Side-chain changes in a nanobody modeled against the toxin YafQ

A tryptophan on a strand near the N terminus was the most distinctive residue of the site studied on YafQ, a bacterial mRNA interferase toxin. Beside it lay a helical surface of mixed hydrophobic and polar character. The binder was a 117-residue nanobody (VHH). All complexes were computer models, and all binding outcomes were predictions drawn from them rather than measurements.

Target sequence: MLALVWSRRFKKDYARCLSQGKDMRTLDTLLSLLMNAKPLPPQYTDHPLKGEWAHYRDAHIEFDWILIYRIDRESKSLLLAALGSHSEIL

Starting nanobody: EVQLVESGGGLVQPGGSLRLSCVGSGRTSSFNIWGWYRQAPGQEPEFLARIFKTGVIDYADSVKGRFTISRDLAKSTVYLQMDYLKPEDTAVYYCNAGDYLGSEEAWGQGTQVTVSS

Structure prediction before any mutation:
């Protein structure tokens, strides 16, 4: 099981998504799967990123609502790096 | 300061039931996640169940169908109903809670559950 770690950017992104009326229950469902190190269902289209986001992964909560995250195996932590649309993040 | 206190553990025969309670005090209104864990002697801690403030619930496969997590937000209390208990459920049971947006986390002191004939 992984401990959650939040970036300063993620905290701002979270507040923005909440103010936009996003269903935060769908985010909680994704976080639960990741915290338990369970395989993500195909609907999340989970995949690694390249370039400046190397070592991070992109999981789709909805079509254009994504979570950028990284798992640190040494610290057994789940780092939440960014949350939002592709244009807001990438 | 936040404190969590578990209660409801004890000795029960195989097939029996127990209901654990976890009462929080202090600044508990900001907690986003509540959970139950257990640890048997010589074993790694095991996740059992969690409930988010939004109401999303998750269970470990080992207890799904036998254990039920629930909450009473007005009382700052989370419960674990344990049915069809087996000797392998013997452990110290801990509750945990945190504000995952503010990095605050609390653990209870644990309550012993013993399943033996």
């Amino acid at each position: 099981m992984l401990a959650l770690v939040w970036s300063r950017r993620f905290k701002k992104d979270y507040a923005r998504c909440l103010s936009q009326g996003k269903d935060m229950r769908t985010l909680d469902t994704l976080l639960s799967l990741l915290m338990n190190a369970k395989p993500l269902p195909p609907q999340y289209t989970d995949h690694p990123l390249k370039g400046e986001w190397a070592h991070y992964r992109d999981a789709h909560i909805e079509f254009d609502w994504i979570l950028i995250y990284r798992i640190d195996r040494e610290s057994k932590s789940l780092l939440l790096a960014a949350l939002g649309s592709h244009s807001e993040i990438l | 300061e936040v404190q969590l206190v578990e209660s409801g553990g004890g000795l029960v025969q195989p097939g029996g039931s127990l209901r654990l309670s976890c009462v929080g005090s202090g600044r508990t209104s900001s907690f986003n996640i509540w959970g139950w864990y257990r640890q048997a002697p010589g074993q790694e801690p095991e996740f059992l169940a969690r409930i988010f403030k939004t109401g999303v619930i998750d269970y470990a496969d080992s207890v799904k169908g036998r254990f039920t997590i629930s909450r009473d937000l007005a009382k700052s209390t989370v419960y674990l109903q344990m049915d069809y208990l087996k000797p392998e459920d013997t452990a110290v049971y801990y509750c945990n809670a945190g504000d995952y947006l503010g990095s605050e986390e609390a653990w209870g002191q644990g309550t012993q559950v013993t399943v033996s004939s």

Numbering ran sequentially along each chain and followed no antibody scheme. At the start, the binder's CDR2 faced target R25, D28, S32, M35 and N36, its CDR3 lay around target W6, and its framework residues Y37 and F47 touched target M1. Each trial made one change to the best design so far, termed the parent.

Trial 1. Following R50K in CDR2, predicted affinity decreased sharply relative to the parent. The arginine had hydrogen-bonded to target S32 and N36 and rested against M35, whereas the lysine variant could not be placed reliably on the target. Lysine kept the positive charge, which suggested that the reach and flat, hydrogen-bonding guanidinium group of arginine mattered more than charge alone.

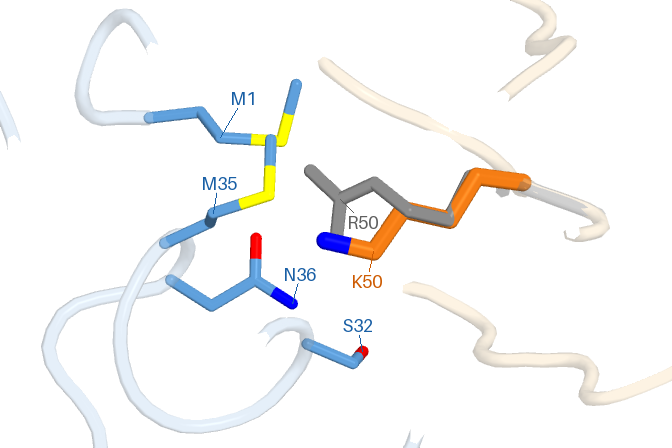
R50K near target M1, S32, M35 and N36, with the old side chain gray, the new one orange and target residues blue. Dashes in these pictures mark polar contacts in a single prediction; only those that persist from model to model count as bonds in the text.

Trial 2. The G98L variant, changed in CDR3, was predicted to perform better than the parent. Neither residue made a lasting target contact, although binder T54 gained packing against target D28. The contacts did not readily explain the gain; leucine may have restricted the loop's flexibility. G98L was carried forward.

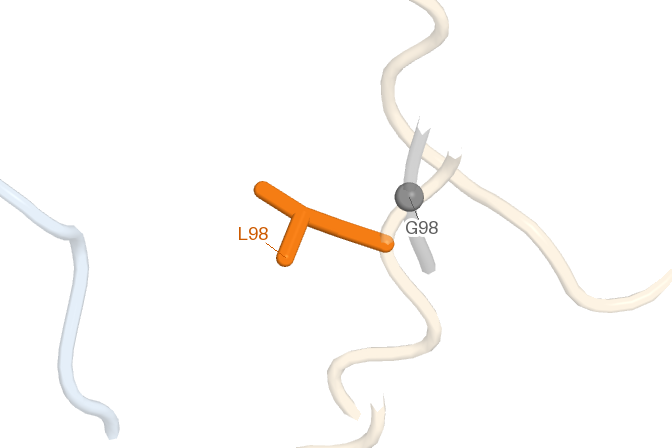
G98L, with no target residue near enough to be drawn.

Trial 3. Against the parent, F52N in CDR2 lost heavily on predicted affinity. The phenylalanine ring had lain against target D28 and S32, one helical turn apart, and no dependable binding arrangement emerged with asparagine. Although both target residues were polar, a small amide apparently could not replace the broad surface that covered them.

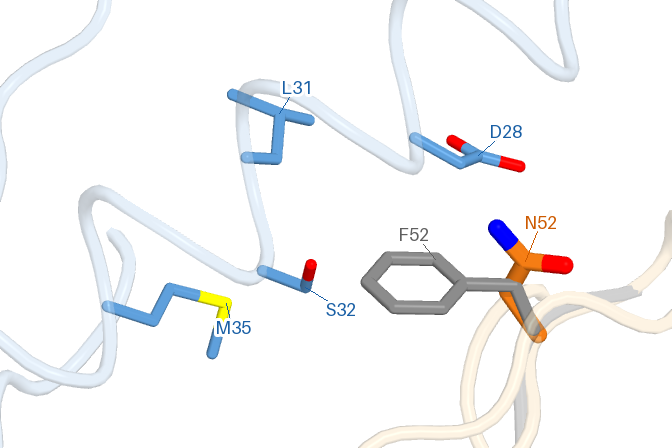
F52N laid onto the earlier design's pose, with target D28, L31, S32 and M35.

Trial 4. With F52S, computed affinity fell far below that of the parent. Serine removed the ring that had covered target D28 and S32, and the binder's position again became uncertain. Together, the two substitutions pointed to a need for bulk or hydrophobicity here, without separating the two.

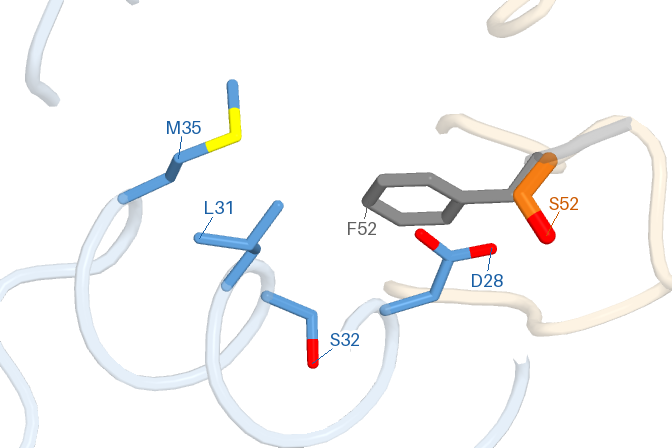
F52S laid onto the earlier design's pose, with target D28, L31, S32 and M35.

Trial 5. S103G in CDR3 outperformed the parent in predicted binding. Serine had only grazed target W6, and glycine made similarly faint contact with W6 and K11. The larger differences lay elsewhere: binder N32 gained a hydrogen bond to target Y14, binder L98 settled against target W6, and binder L101 reached target A15. Glycine's backbone freedom may have let the loop seat more closely. S103G was carried forward.

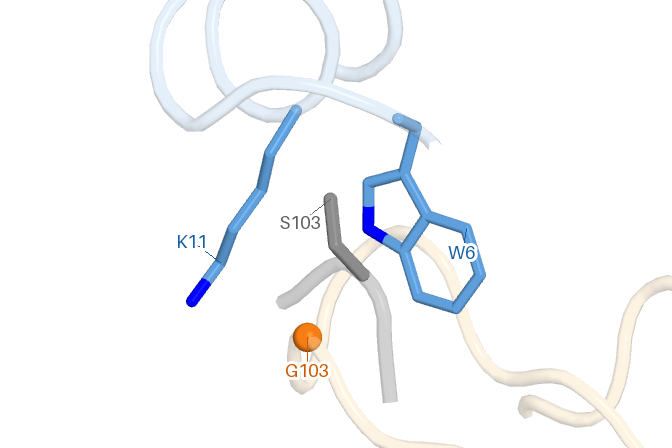
S103G with target W6 and K11, the old binder laid onto the new pose.

Trial 6. R50W lost to the parent by a wide margin on predicted affinity. In this parent, arginine touched target M35 and hydrogen-bonded to N36. Tryptophan spread over target M1, S32, M35 and N36 and hydrogen-bonded to S32 instead, while binder D58 gained a salt bridge to target K38. However, binder N32, F52 and L101 lost their contacts with target Y14, L31 and A15, respectively. The bulky indole may have gained local contact by unseating the rest of the interface.

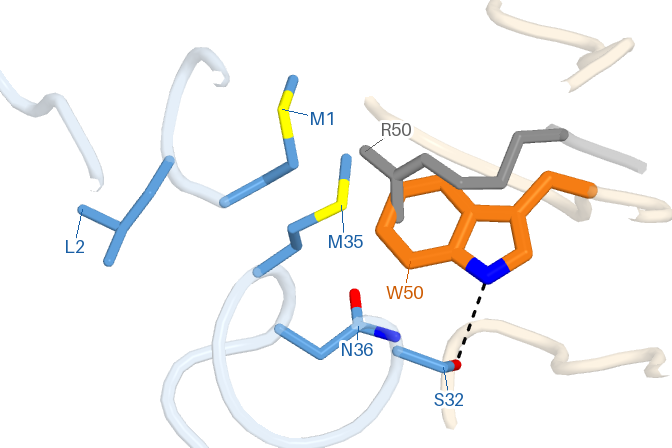
R50W with target M1, L2, S32, M35 and N36.

Trial 7. Predicted affinity was roughly maintained after G102N in CDR3. Glycine had scarcely reached target K11, whereas asparagine hydrogen-bonded to it, and binder Y100 and L101 gained contacts with target L80 and F10, respectively. Binder L98 and Y100, however, lost their packing against target W6, and the bond from binder N32 to target Y14 disappeared. Gains and losses appeared to cancel, and the parent was retained.

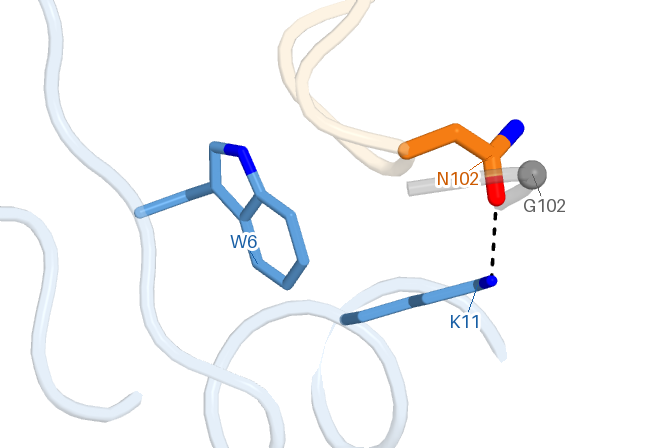
G102N with target W6 and K11.

Trial 8. The D58T variant, changed in CDR2, was predicted to perform worse than the parent. Aspartate had hydrogen-bonded to target S32 and N36; threonine kept only the bond and packing with S32. Binder framework contacts with target M1 and N36 appeared, but binder N32, F52 and T54 lost contacts with target Y14, L31 and M24, respectively. A carboxylate seemed better suited than a single hydroxyl to bridging neighboring helical turns.

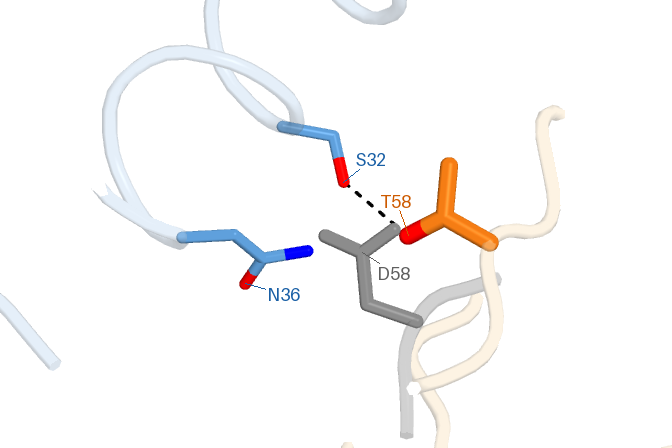
D58T with target S32 and N36.

Trial 9. Against the parent, G55L in CDR2 lost on computed affinity. Neither residue engaged the target consistently, so the contacts left the result unexplained. Glycine can adopt backbone angles that are unfavorable for leucine, and may have supported the turn between binder T54 and V56, both of which touched the target.

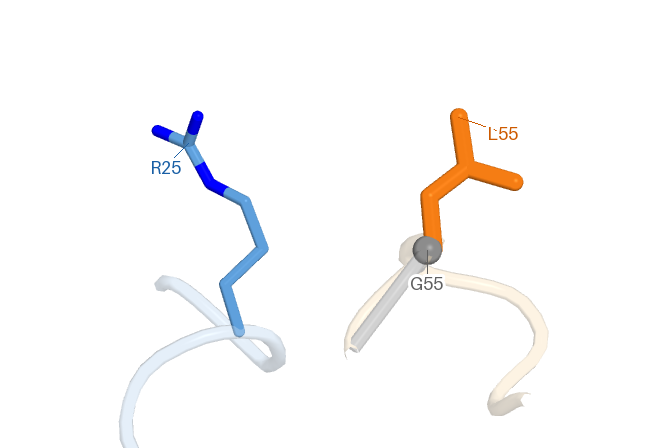
G55L with target R25.

Trial 10. Following F31I in CDR1, predicted affinity increased greatly over that of the parent. Neither phenylalanine nor isoleucine held a persistent contact with the target, and the contacts offered no explanation. An indirect effect on loop shape was possible, since the adjacent binder residue, N32, hydrogen-bonded to target Y14. F31I was carried forward.

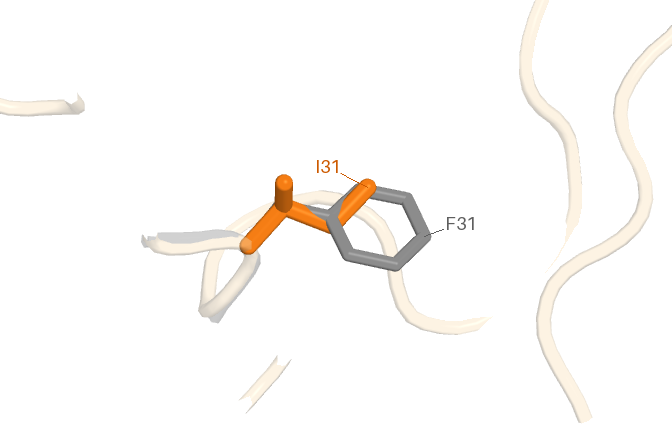
F31I, with no target residue near enough to be drawn.

Trial 11. Y100W in CDR3 performed far worse than the parent in the predictions. Tyrosine had nestled among target L4, W6, F10 and Y14, a hydrophobic cluster well suited to an aromatic ring. Tryptophan kept these contacts and added target L31 and a backbone hydrogen bond to W6, but binder L101 lost contact with target A15. The contacts alone hardly accounted for so large a drop; the bigger ring may have crowded the cluster and displaced its neighbor.

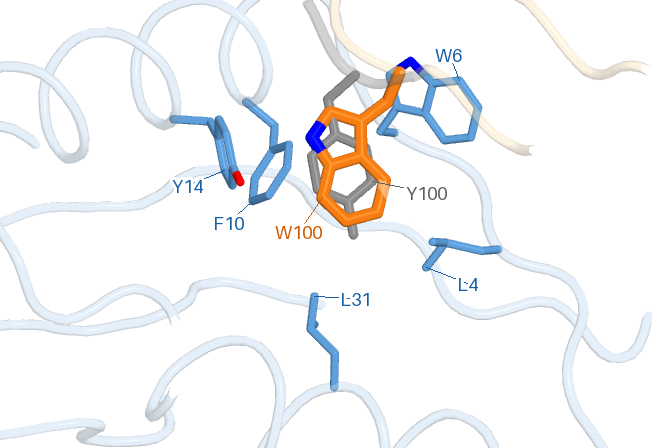
Y100W with target L4, W6, F10, Y14 and L31.

Trial 12. L101I in CDR3 lost to the parent on predicted affinity. Leucine had leaned against target Y14 and A15 and formed a backbone hydrogen bond to K11, whereas isoleucine retained only the Y14 contact. Because the two isomers are similarly hydrophobic, shape was the likely cause, with branching next to the backbone fitting this helix face less well.

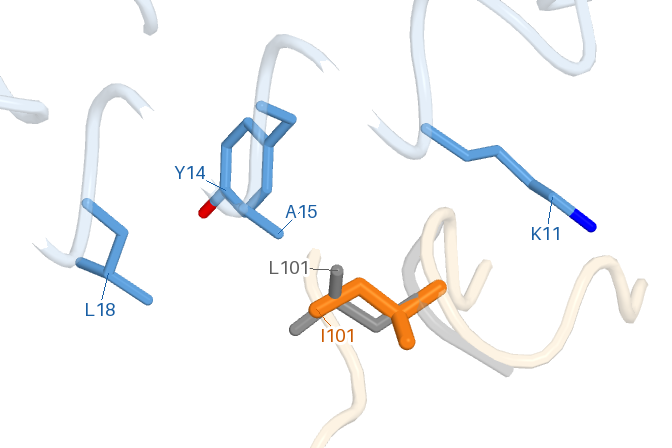
L101I with target K11, Y14, A15 and L18.

Trial 13. With Y100F, expected affinity stayed about level with that of the parent. Phenylalanine preserved the tyrosine's contacts with target L4, W6, F10 and Y14, and added L31, L80 and a backbone hydrogen bond to W6. The hydroxyl therefore seemed dispensable, and the extra contacts brought no evident benefit. A six-membered ring appeared to be the right size, and the parent kept its tyrosine.

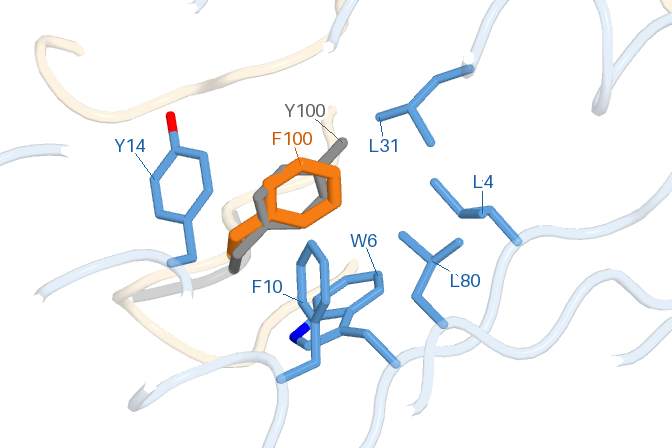
Y100F with target L4, W6, F10, Y14, L31 and L80.

Trial 14. The E104Y variant, changed in CDR3, was predicted to perform on par with the parent. Glutamate and tyrosine each only brushed target W6. Tolerance of both an acid and an aromatic suggested that this side chain lay at the margin of the interface. The change was not adopted.

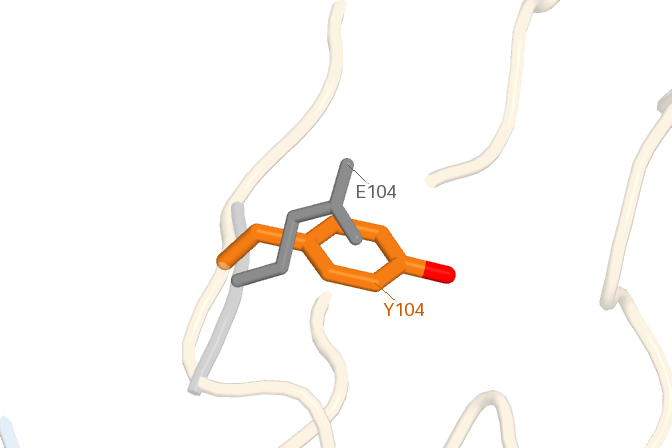
E104Y, with no target residue near enough to be drawn.

Trial 15. Against the parent, T54V in CDR2 lost substantially on modeled affinity. Threonine had touched target M24, R25 and D28 and hydrogen-bonded to D28. Valine still touched R25 and D28 but lost the bond and the M24 contact. The two side chains are nearly identical in shape, so the missing hydroxyl was the probable cause, leaving a methyl group near the target's carboxylate.

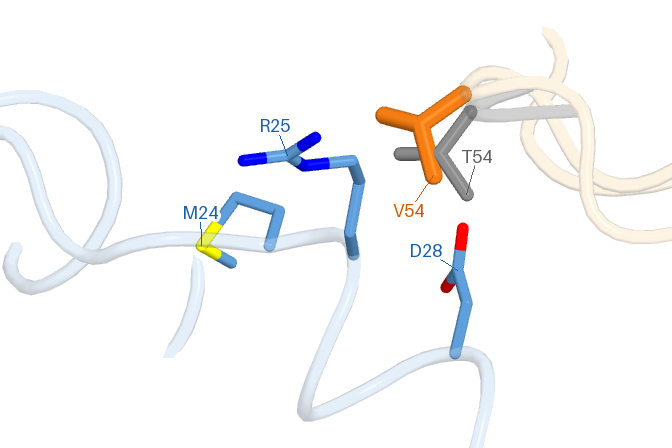
T54V with target M24, R25 and D28.

Trial 16. Following L101D, predicted affinity decreased sharply relative to the parent. Aspartate preserved the backbone hydrogen bond to target K11 but lost leucine's packing against Y14 and A15, and formed no salt bridge with the lysine. Read alongside L101I, this suggested that the patch required a side chain that was both nonpolar and suitably shaped.

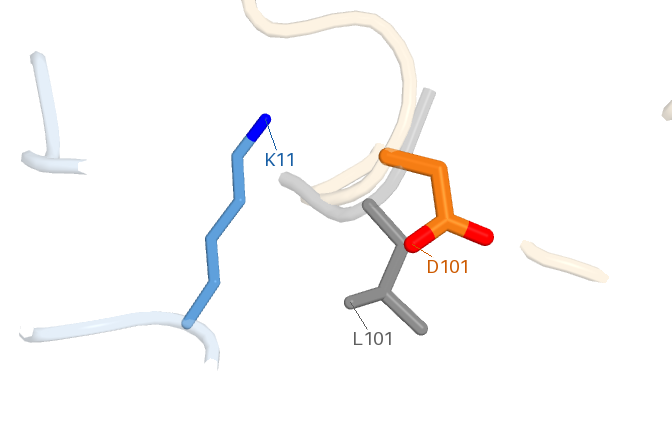
L101D with target K11, the old binder laid onto the new pose.

The best design overall was the one from trial 10, which combined F31I, G98L and S103G. It was predicted to bind far better than the starting nanobody, and its interface was modeled with confidence.

Final nanobody: EVQLVESGGGLVQPGGSLRLSCVGSGRTSSINIWGWYRQAPGQEPEFLARIFKTGVIDYADSVKGRFTISRDLAKSTVYLQMDYLKPEDTAVYYCNALDYLGGEEAWGQGTQVTVSS

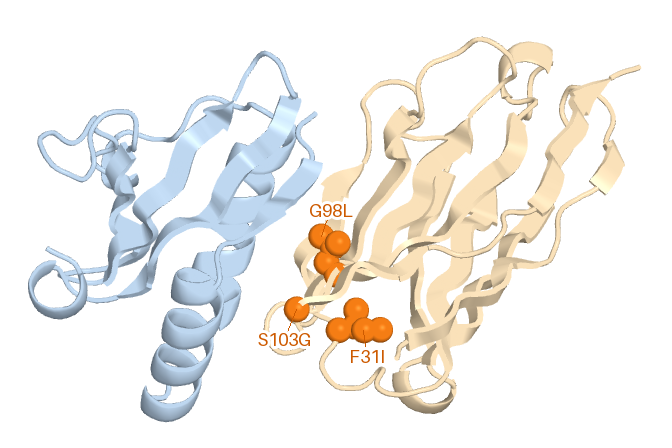
The whole final complex, with the target pale blue, the binder pale orange and the side chains that differ from the start shown as orange spheres.

Overall, the predictions favored a binder that engaged two patches. At the hydrophobic patch, they favored tyrosine or phenylalanine at binder position 100, set among target L4, W6, F10 and Y14, and leucine at 101 against target Y14 and A15. Binder L98 came to rest on target L4 and W6, and binder N32 hydrogen-bonded to target Y14. Along the more polar helix, they favored the hydroxyl of binder T54 at target D28, the ring of binder F52 over target D28, L31 and S32, the carboxylate of binder D58 between target S32 and N36, and binder R50 beside target M35.

The predictions disfavored tryptophan at binder positions 50 and 100, small polar residues at 52, threonine at 58, leucine in place of glycine at 55 and aspartate at 101. Even the conservative changes R50K, T54V and L101I were predicted to weaken binding, and additional contacts were no guarantee of improvement. The predicted gains came from isoleucine at 31, leucine at 98 and glycine at 103, all with little or no direct target contact when introduced. The predictions thus favored preserving the main contact residues while adjusting the loop positions around them.